The target is a thiol-disulfide isomerase from Tsukamurella.

Target sequence: MAVITLLTREGCGMCARAHDELTALRAEVPFDYEQVDVDAPGNTELRGEYGDMLPVVLLDGSTHSYWEVDVRRLRADLAT

Starting nanobody, numbered sequentially along the chain: EVQLVESGGGLVQAGGSLRLSCVASGITSSSSIMAWYRQPPGNERDWVATILGDRTFYADSVKGRFTVSRDNAKNTLYLQMNSLEPEDTATYYCWDTAKGIWGQGTLVTVSS

The two are predicted to dock like this:
């Protein structure tokens, strides 16, 4: 089963919207879903790499989109 | 309850090698992004390496000497440590980025 990872931060409005979009998509297409708070104590390298591009969506560990969820493309990629 | 259990630490002479393992146990598998940290005696935990899909990232102090990898079938994270130096002496911890949990740690001592 595919894994979608959302890199996120507290108080990020675009991150909250991305979460809502992914939650809605998950009702249609099954995938494992995890969220990673880039400000958590053990995530300093992720914060350095991605902190200015949030939200970041990873599909099976590969960067899929920055700042947004590309729902159409993500749906197509999950279908294959 | 999910737990991370590190193993493979021990005493090794400078120039030697060790391979650390971190096994995730419990109902759920480890997260897609995992990391290794280390805590030298009397110091803070320092980032060592992160694995994110097929990409790997390393602290400058370990680049070229350490390799992080994982076996998803075994739910196990590895750290291969080569060309060890006394400054690598630390307790090594694995970190699950999404679950926000640490392992118990495994001690690595590198003697000169």
């Amino acid at each position: 089963m595919a894994v979608i990872t959302l890199l996120t931060r507290e108080g990020c409005g675009m991150c909250a919207r991305a979460h809502d979009e992914l939650t809605a998509l998950r009702a249609e297409v099954p995938f494992d879903y995890e969220q990673v708070d880039v400000d958590a104590p053990g995530n300093t390298e992720l914060r350095g790499e991605y902190g200015d591009m949030l939200p970041v969506v990873l599909l099976d560990g590969s960067t899929h989109s920055y700042w947004e969820v590309d729902v159409r493309r993500l749906r197509a990629d999950l279908a294959t | 309850e999910v737990q991370l259990v590190e193993s493979g630490g021990g005493l090794v002479q400078a120039g030697g090698s060790l391979r650390l393992s971190c096994v995730a146990s419990g109902i759920t598998s480890s997260s897609s992004i995992m990391a290794w940290y280390r805590q030298p005696p009397g110091n803070e935990r320092d980032w060592v390496a992160t694995i994110l899909g097929d990409r790997t990232f390393y602290a400058d102090s370990v680049k070229g000497r350490f390799t992080v990898s994982r076996d998803n079938a075994k739910n196990t994270l590895y750290l291969q440590m080569n060309s060890l130096e006394p400054e690598d002496t630390a307790t090594y911890y694995c970190w699950d980025t999404a679950k926000g949990i640490w392992g118990q740690g495994t001690l690595v001592t590198v003697s000169s």

Every structure and every effect on binding described here is a computed prediction, not a measurement.

## Variant 1: L52G and T97L

Combining L52G in CDR2 with T97L in CDR3 gives a large predicted loss against the starting design, which remains the parent. In that design, binder L52 rests against target Y50, L58 and G61. Binder T97 touches target V36, N43 and L46 and makes a backbone hydrogen bond to N43. The variant cannot be placed reliably on the target. Glycine removes a hydrophobic side chain and leucine may crowd a snug site, but their effects cannot be separated here.

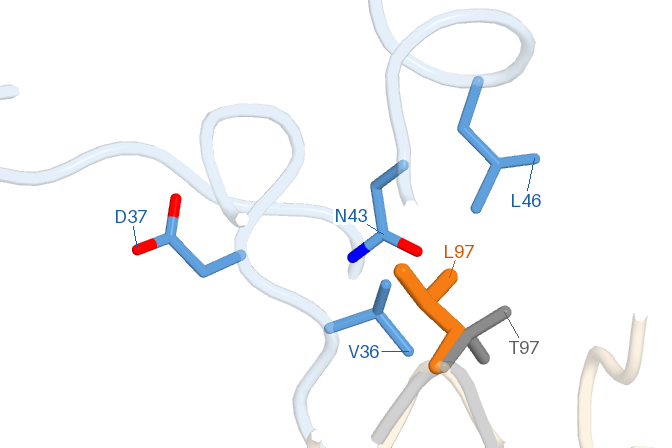
T97L laid onto the parent's pose, with the old side chain in gray, the new one in orange, and target V36, D37, N43 and L46 in blue. Each close-up shows one of several predicted models, with close polar atoms joined by dashes; the text counts only contacts that most of the models share.

## Variant 2: S32A and T97S

With S32A in CDR1 and T97S in CDR3, the modelled interface improves greatly, and this variant becomes the parent. Binder A32 gives up serine's hydrogen bonds to target T5 and E34 but keeps the backbone bond to E34. Binder S97 loses threonine's packing, retains the backbone bond to target N43 and adds a side-chain bond to it.

Elsewhere, binder W95 gains contact with target A40, and binder W102 with target P41. Removing threonine's methyl group may let this target loop settle closer to the tryptophans, although either replacement could be behind the gain.

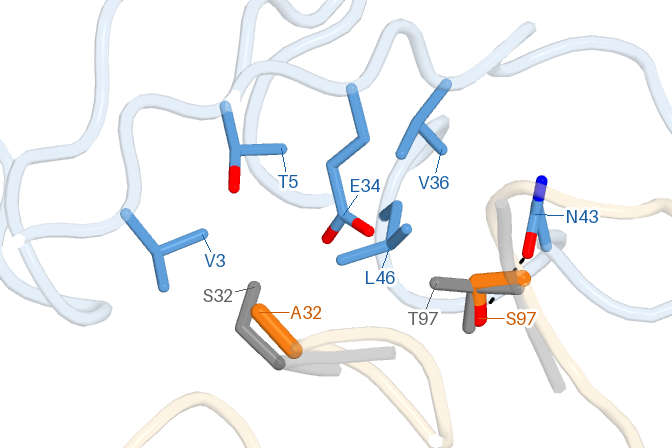
T97S and S32A among target T5, E34, V36, N43 and L46.

## Variant 3: G53Y and R55G

The CDR2 pair G53Y and R55G is predicted to be harmful and is not kept. Binder G53 only grazes target D60 and G61, whereas tyrosine lies against D60. Binder R55, which in this parent hydrogen-bonds to the backbone of target G61, gives way to a glycine with no lasting contact. The added packing apparently does not make up for the missing arginine.

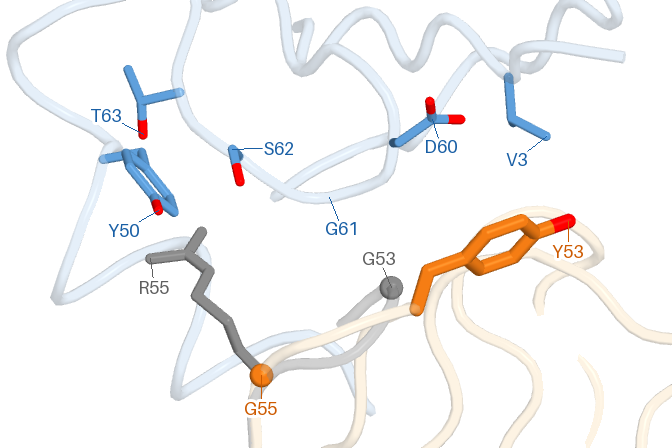
G53Y and R55G beside target Y50, D60, G61 and S62.

## Variant 4: G53Q and A98Y

A nanobody carrying G53Q in CDR2 and A98Y in CDR3 is far less likely to bind, by the model, so the parent stays. Binder G53 skims target D60 and G61, and the methyl group of binder A98 sits against target E34. No dependable complex emerges after the change. An aromatic ring may be too large for alanine's place, though the glutamine could also contribute.

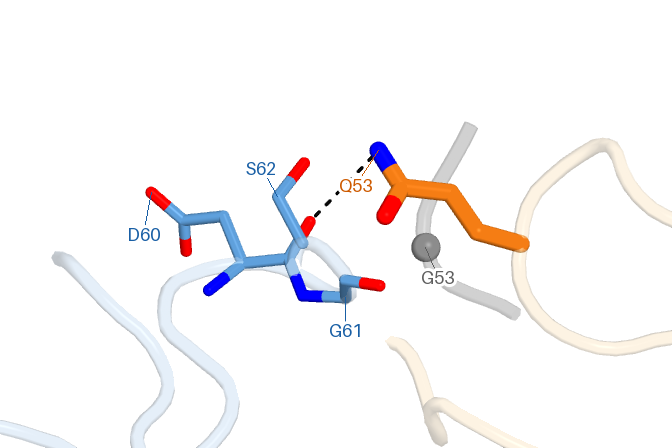
G53Q next to target D60, G61 and S62.

## Variant 5: L52F and D54G

The modelled interface deteriorates sharply with L52F and D54G, and both are dropped. In the parent, binder L52 contacts target L58 and G61, while binder D54 has no consistent partner. The variant's position is too uncertain to assign contacts. Phenylalanine may fit poorly where leucine sat, or glycine may loosen CDR2.

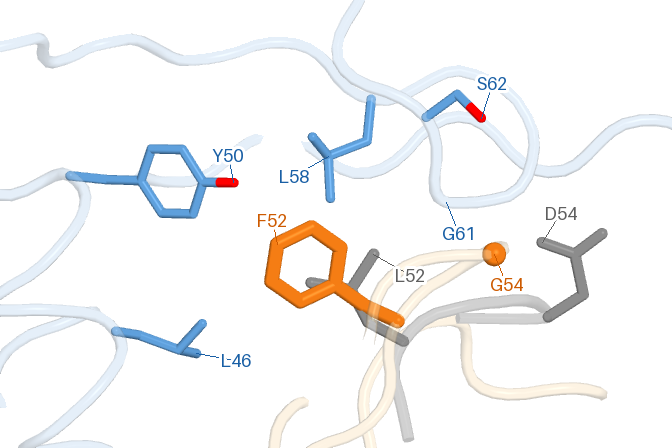
L52F and D54G with target L46, Y50, L58 and G61.

## Variant 6: R55Y

On its own, R55Y is expected to hurt badly, and the parent is retained. Arginine's long, flexible side chain ends in hydrogen-bond donors, which suit a backbone carbonyl such as that of target G61. With tyrosine, the model finds no convincing arrangement of the complex. The stiff ring probably cannot reproduce that bond and may be hard to accommodate.

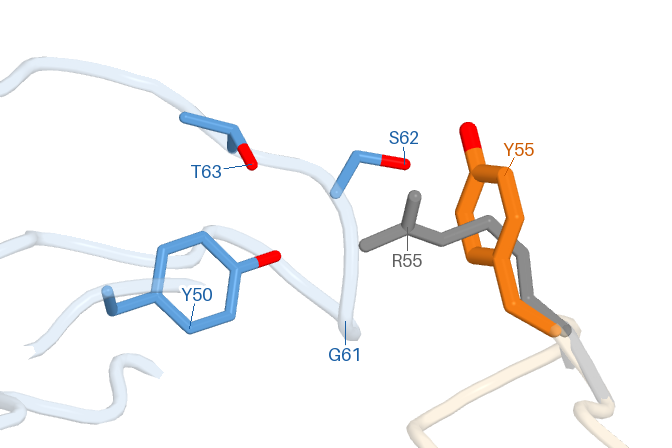
R55Y laid onto the parent's pose, near target Y50, G61, S62 and T63.

## Variant 7: S97I and A98V

Making S97I and A98V together in CDR3 brings a large predicted loss, and neither is carried forward. Binder S97 hydrogen-bonds to target N43 and binder A98 touches target E34, but the variant has no trustworthy placement. Both new side chains branch close to the backbone, and isoleucine lacks a hydroxyl. Crowding and lost hydrogen bonding are both plausible causes.

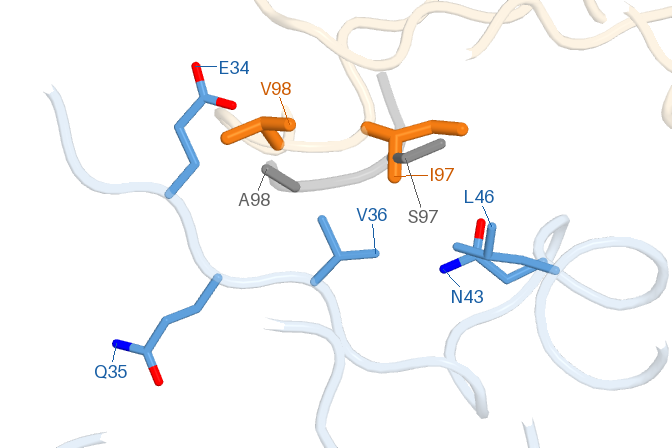
A98V and S97I alongside target E34, V36, N43 and L46.

## Variant 8: I33E

The CDR1 replacement I33E is predicted to be very harmful and is discarded. Binder I33 makes a hydrophobic contact with L46 on a target helix. With glutamate, the model no longer settles on a binding mode. A likely reason is that a carboxylate must shed water to lie against leucine and receives no polar partner in return.

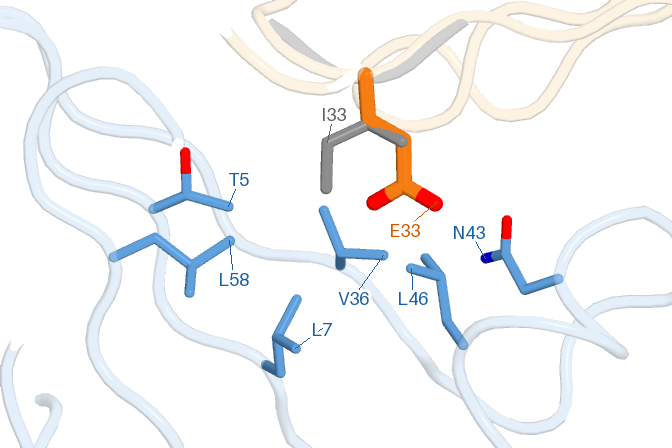
I33E laid onto the parent's pose, with target L7, V36, L46 and L58.

## Variant 9: A32P and S97V

By the model, A32P with S97V leaves the nanobody much less likely to bind, and the parent stands. Binder A32 and S97 make backbone hydrogen bonds to target E34 and N43, respectively; the variant's contacts cannot be read reliably. Proline restricts the backbone and has no amide hydrogen, while valine cannot supply serine's side-chain bond. Either could unsettle the interface.

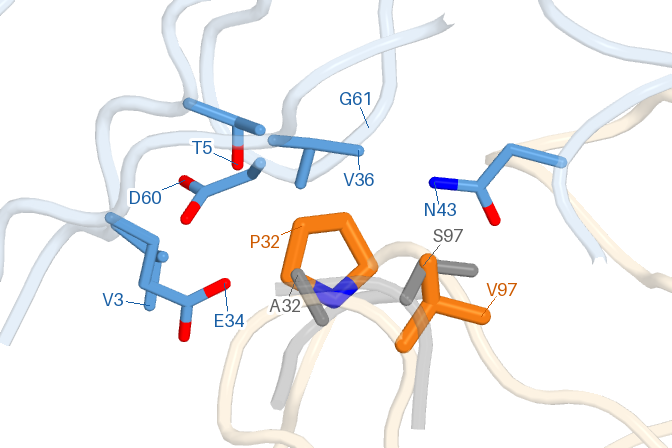
A32P and S97V near target T5, E34, V36 and N43.

## Variant 10: G53D

G53D alone produces a predicted loss and is not adopted. Where glycine hardly reaches the target, binder D53 presses against target D60, bringing negative charges close together. Repulsion between the carboxylates is the natural explanation, and it shows why an added contact need not be an asset.

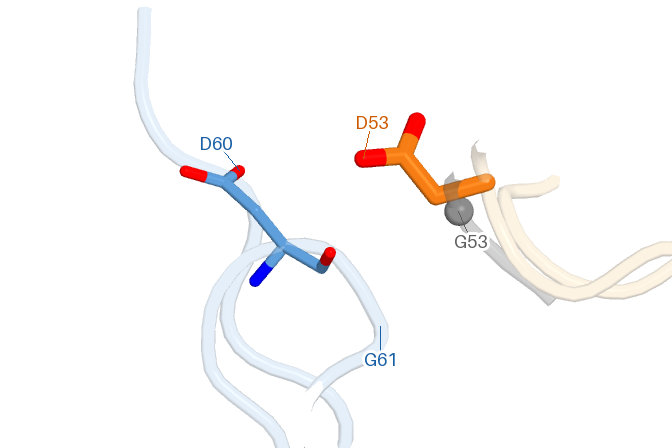
G53D beside target D60 and G61.

## Variant 11: A98L

With A98L, the modelled interface deteriorates greatly, so alanine stays. The parent's contact between binder A98 and target E34 gives way to a poorly defined complex. This variant isolates position 98 and suggests that there is little room beyond a methyl group. The earlier losses involving tyrosine and valine here fit that reading.

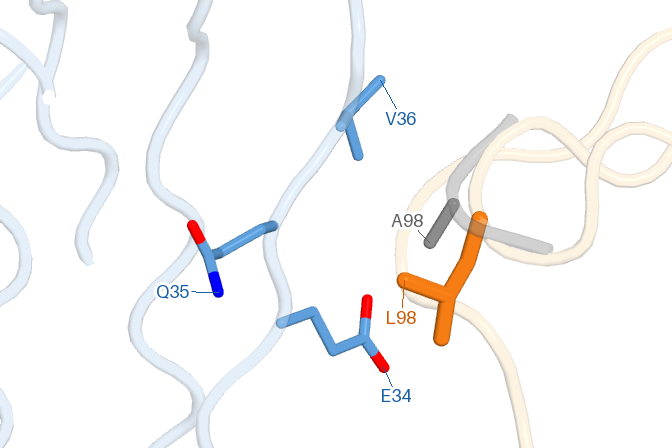
A98L with target E34, Q35 and V36.

## Variant 12: R55L

R55L is expected to hurt, and arginine is kept. Leucine cannot make the side-chain hydrogen bond to the backbone of target G61 and finds no other stable contact. The bond between binder framework residue Y37 and target T44 also disappears, so the effects of a local replacement can reach other parts of the modelled interface.

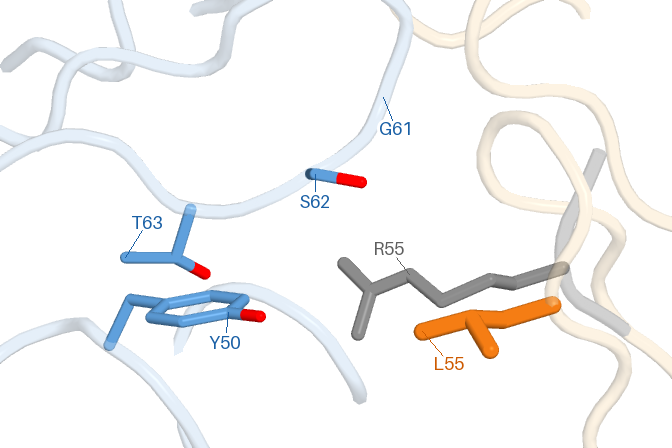
R55L near target Y50, G61, S62 and T63.

## Variant 13: I33T and D54S

A large predicted loss follows I33T and D54S, leaving the parent in place. Binder T33 exchanges isoleucine's contact with target L46 for backbone and side-chain hydrogen bonds to target E34, and the nanobody sits differently. Binder position 54 has no regular partner before or after. The hydrophobic contact may help set the orientation, although an effect of D54S on loop shape cannot be excluded.

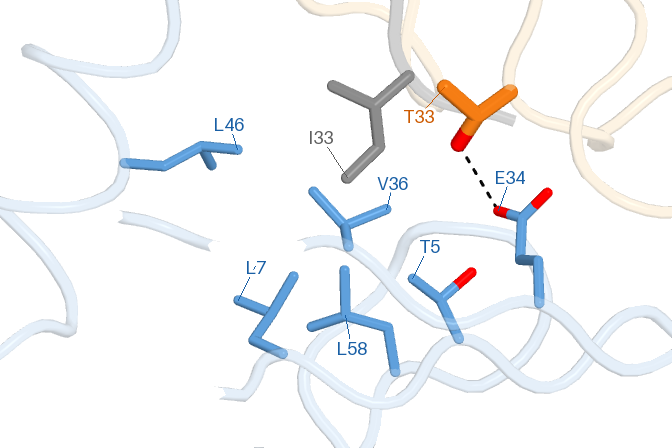
I33T among target L7, E34, V36 and L46.

## Variant 14: G53L

G53L is predicted to be harmless but brings no clear gain, so the parent keeps glycine. Binder L53 leans on target D60, which glycine only brushes. Aspartate reaches the same residue and fares worse, which points to charge rather than size as its problem.

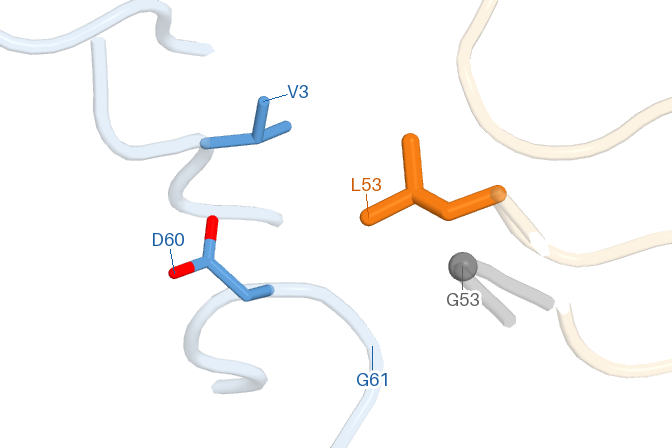
G53L next to target V3, D60 and G61.

## Variant 15: R55K and S97F

Together, R55K and S97F are expected to hurt severely and are set aside. The parent's hydrogen bonds from binder R55 to target G61 and from binder S97 to target N43 cannot be traced in the uncertain complex that results. Lysine preserves the charge with a shorter reach, whereas phenylalanine puts a large ring in place of a hydroxyl. The latter is the more drastic change, but its effect is not isolated.

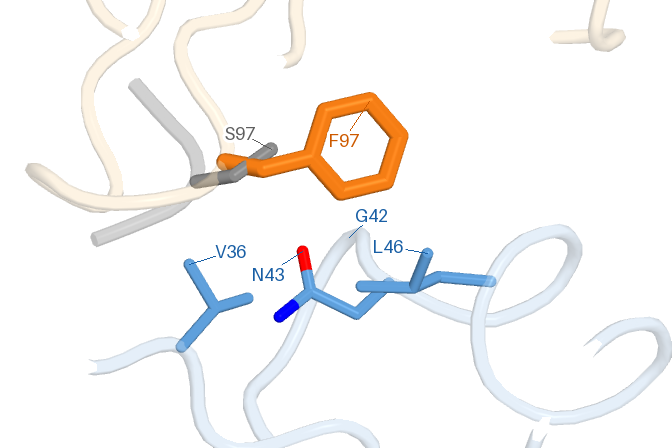
S97F with target V36, G42, N43 and L46.

## Variant 16: L52H and R55T

The CDR2 replacements L52H and R55T make binding far less likely, by the model, and neither is retained. In the parent, binder L52 touches target L58 and G61, and binder R55 bonds to the backbone of that same glycine. No reliable docking is found for the variant. Histidine brings polarity to a hydrophobic contact, and threonine is probably too short to stand in for arginine.

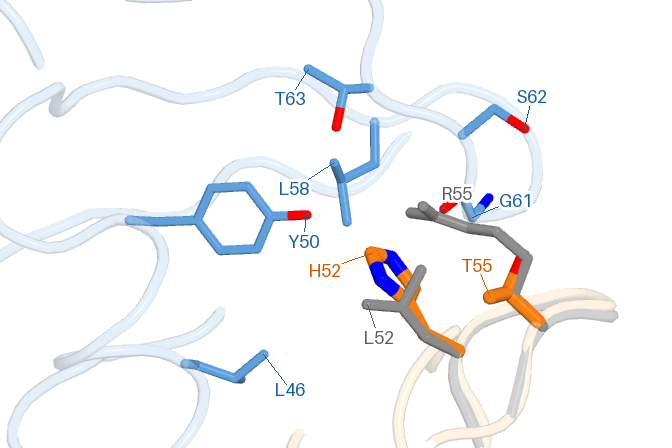
L52H and R55T laid onto the parent's pose, beside target Y50, L58, G61 and S62.

## Variant 17: I33V and S97T

Pairing I33V with S97T is predicted to be strongly harmful, and the parent is unchanged. Binder V33 still touches target L46, and binder T97 contacts target V36 and N43, with a side-chain hydrogen bond to N43 but no longer the backbone one.

The nanobody shifts. Its L52 leaves target G61 and meets Y50, and its R55 trades the G61 bond for a salt bridge with target E49. Binder S29 gains a hydrogen bond to target D32, while binder Y37 loses its bond to target T44. Changes as small as a methyl group seem enough to disturb the fit, and the new contacts do not compensate.

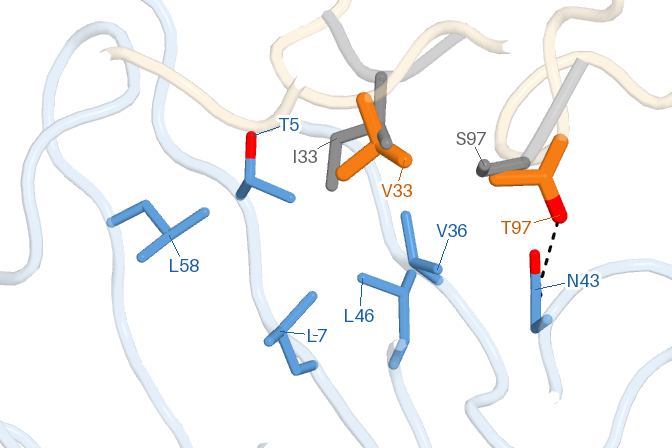
S97T and I33V among target L7, V36, N43 and L46.

## Variant 18: L52A

L52A leaves the modelled interface about as good as before, and the parent keeps leucine. Binder A52 gives up the packing against target L58 and G61 and only skims D60 and G61. That packing therefore appears dispensable. The earlier losses involving this position may reflect the accompanying replacements, or poor tolerance of rings and of glycine's flexibility.

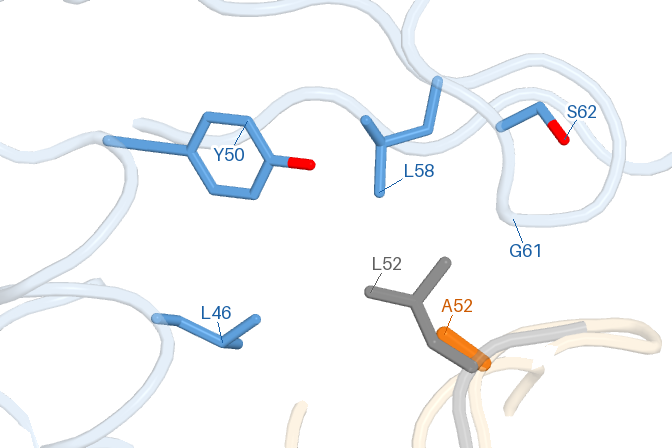
L52A with target L46, Y50, L58 and G61.

## Variant 19: S30L

S30L in CDR1 gives a predicted gain, and the variant becomes the parent. Neither serine nor leucine at binder position 30 holds a persistent contact with the target, so the contacts do not explain the improvement.

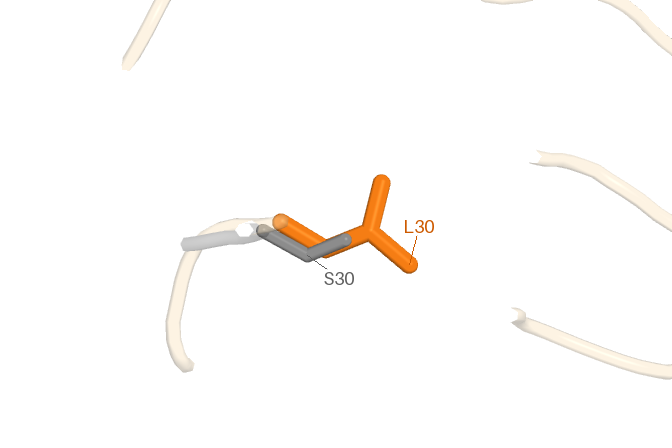
S30L, with no target residue close enough to be drawn.

## What the predictions favor

The best design overall carries S30L, S32A and T97S, and its modelled interface is confidently placed and far better than the starting one.

Final sequence: EVQLVESGGGLVQAGGSLRLSCVASGITSLSAIMAWYRQPPGNERDWVATILGDRTFYADSVKGRFTVSRDNAKNTLYLQMNSLEPEDTATYYCWDSAKGIWGQGTLVTVSS

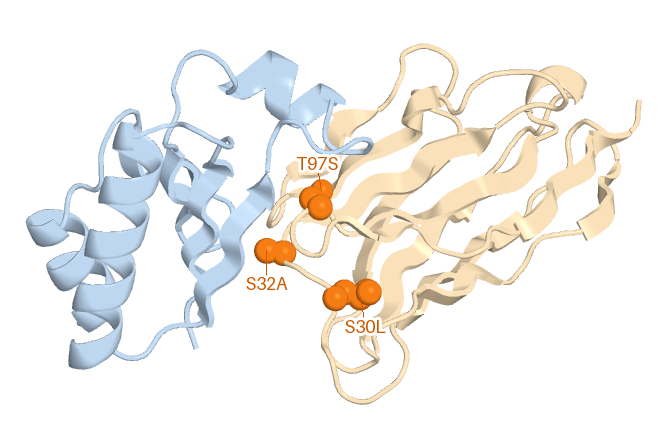
The whole final complex, with the target in pale blue, the binder in pale orange and the side chains that differ from the start as orange spheres.

Much of the predicted interface centers on the target stretch from A40 to L46. Binder W95 lies against target A40, G42 and N43 and hydrogen-bonds to the G42 backbone and to N43. From the binder's framework, Y37 bonds to target G42 and T44, W47 contacts target E45, and W102 covers target P41 and G42. These aromatic residues are never replaced, so their importance is inferred from contacts alone.

In the binder's CDR3, the predictions favor small side chains: serine at 97 to hydrogen-bond with target N43, and alanine at 98 against target E34. In CDR1 they favor hydrophobic isoleucine at 33 against target L46, alanine at 32 with its backbone bond to target E34, and leucine at 30 for no evident structural reason. In CDR2 they favor arginine at 55, reaching the backbone of target G61, while tolerating alanine at 52 and leucine at 53.

The clearest things to avoid in the binder, each seen in a single replacement, are negative charge at 33 or 53, a bulky residue at 98, and leucine or tyrosine in place of R55. Residues larger than serine at 97 also fare poorly in the model, though always alongside another replacement.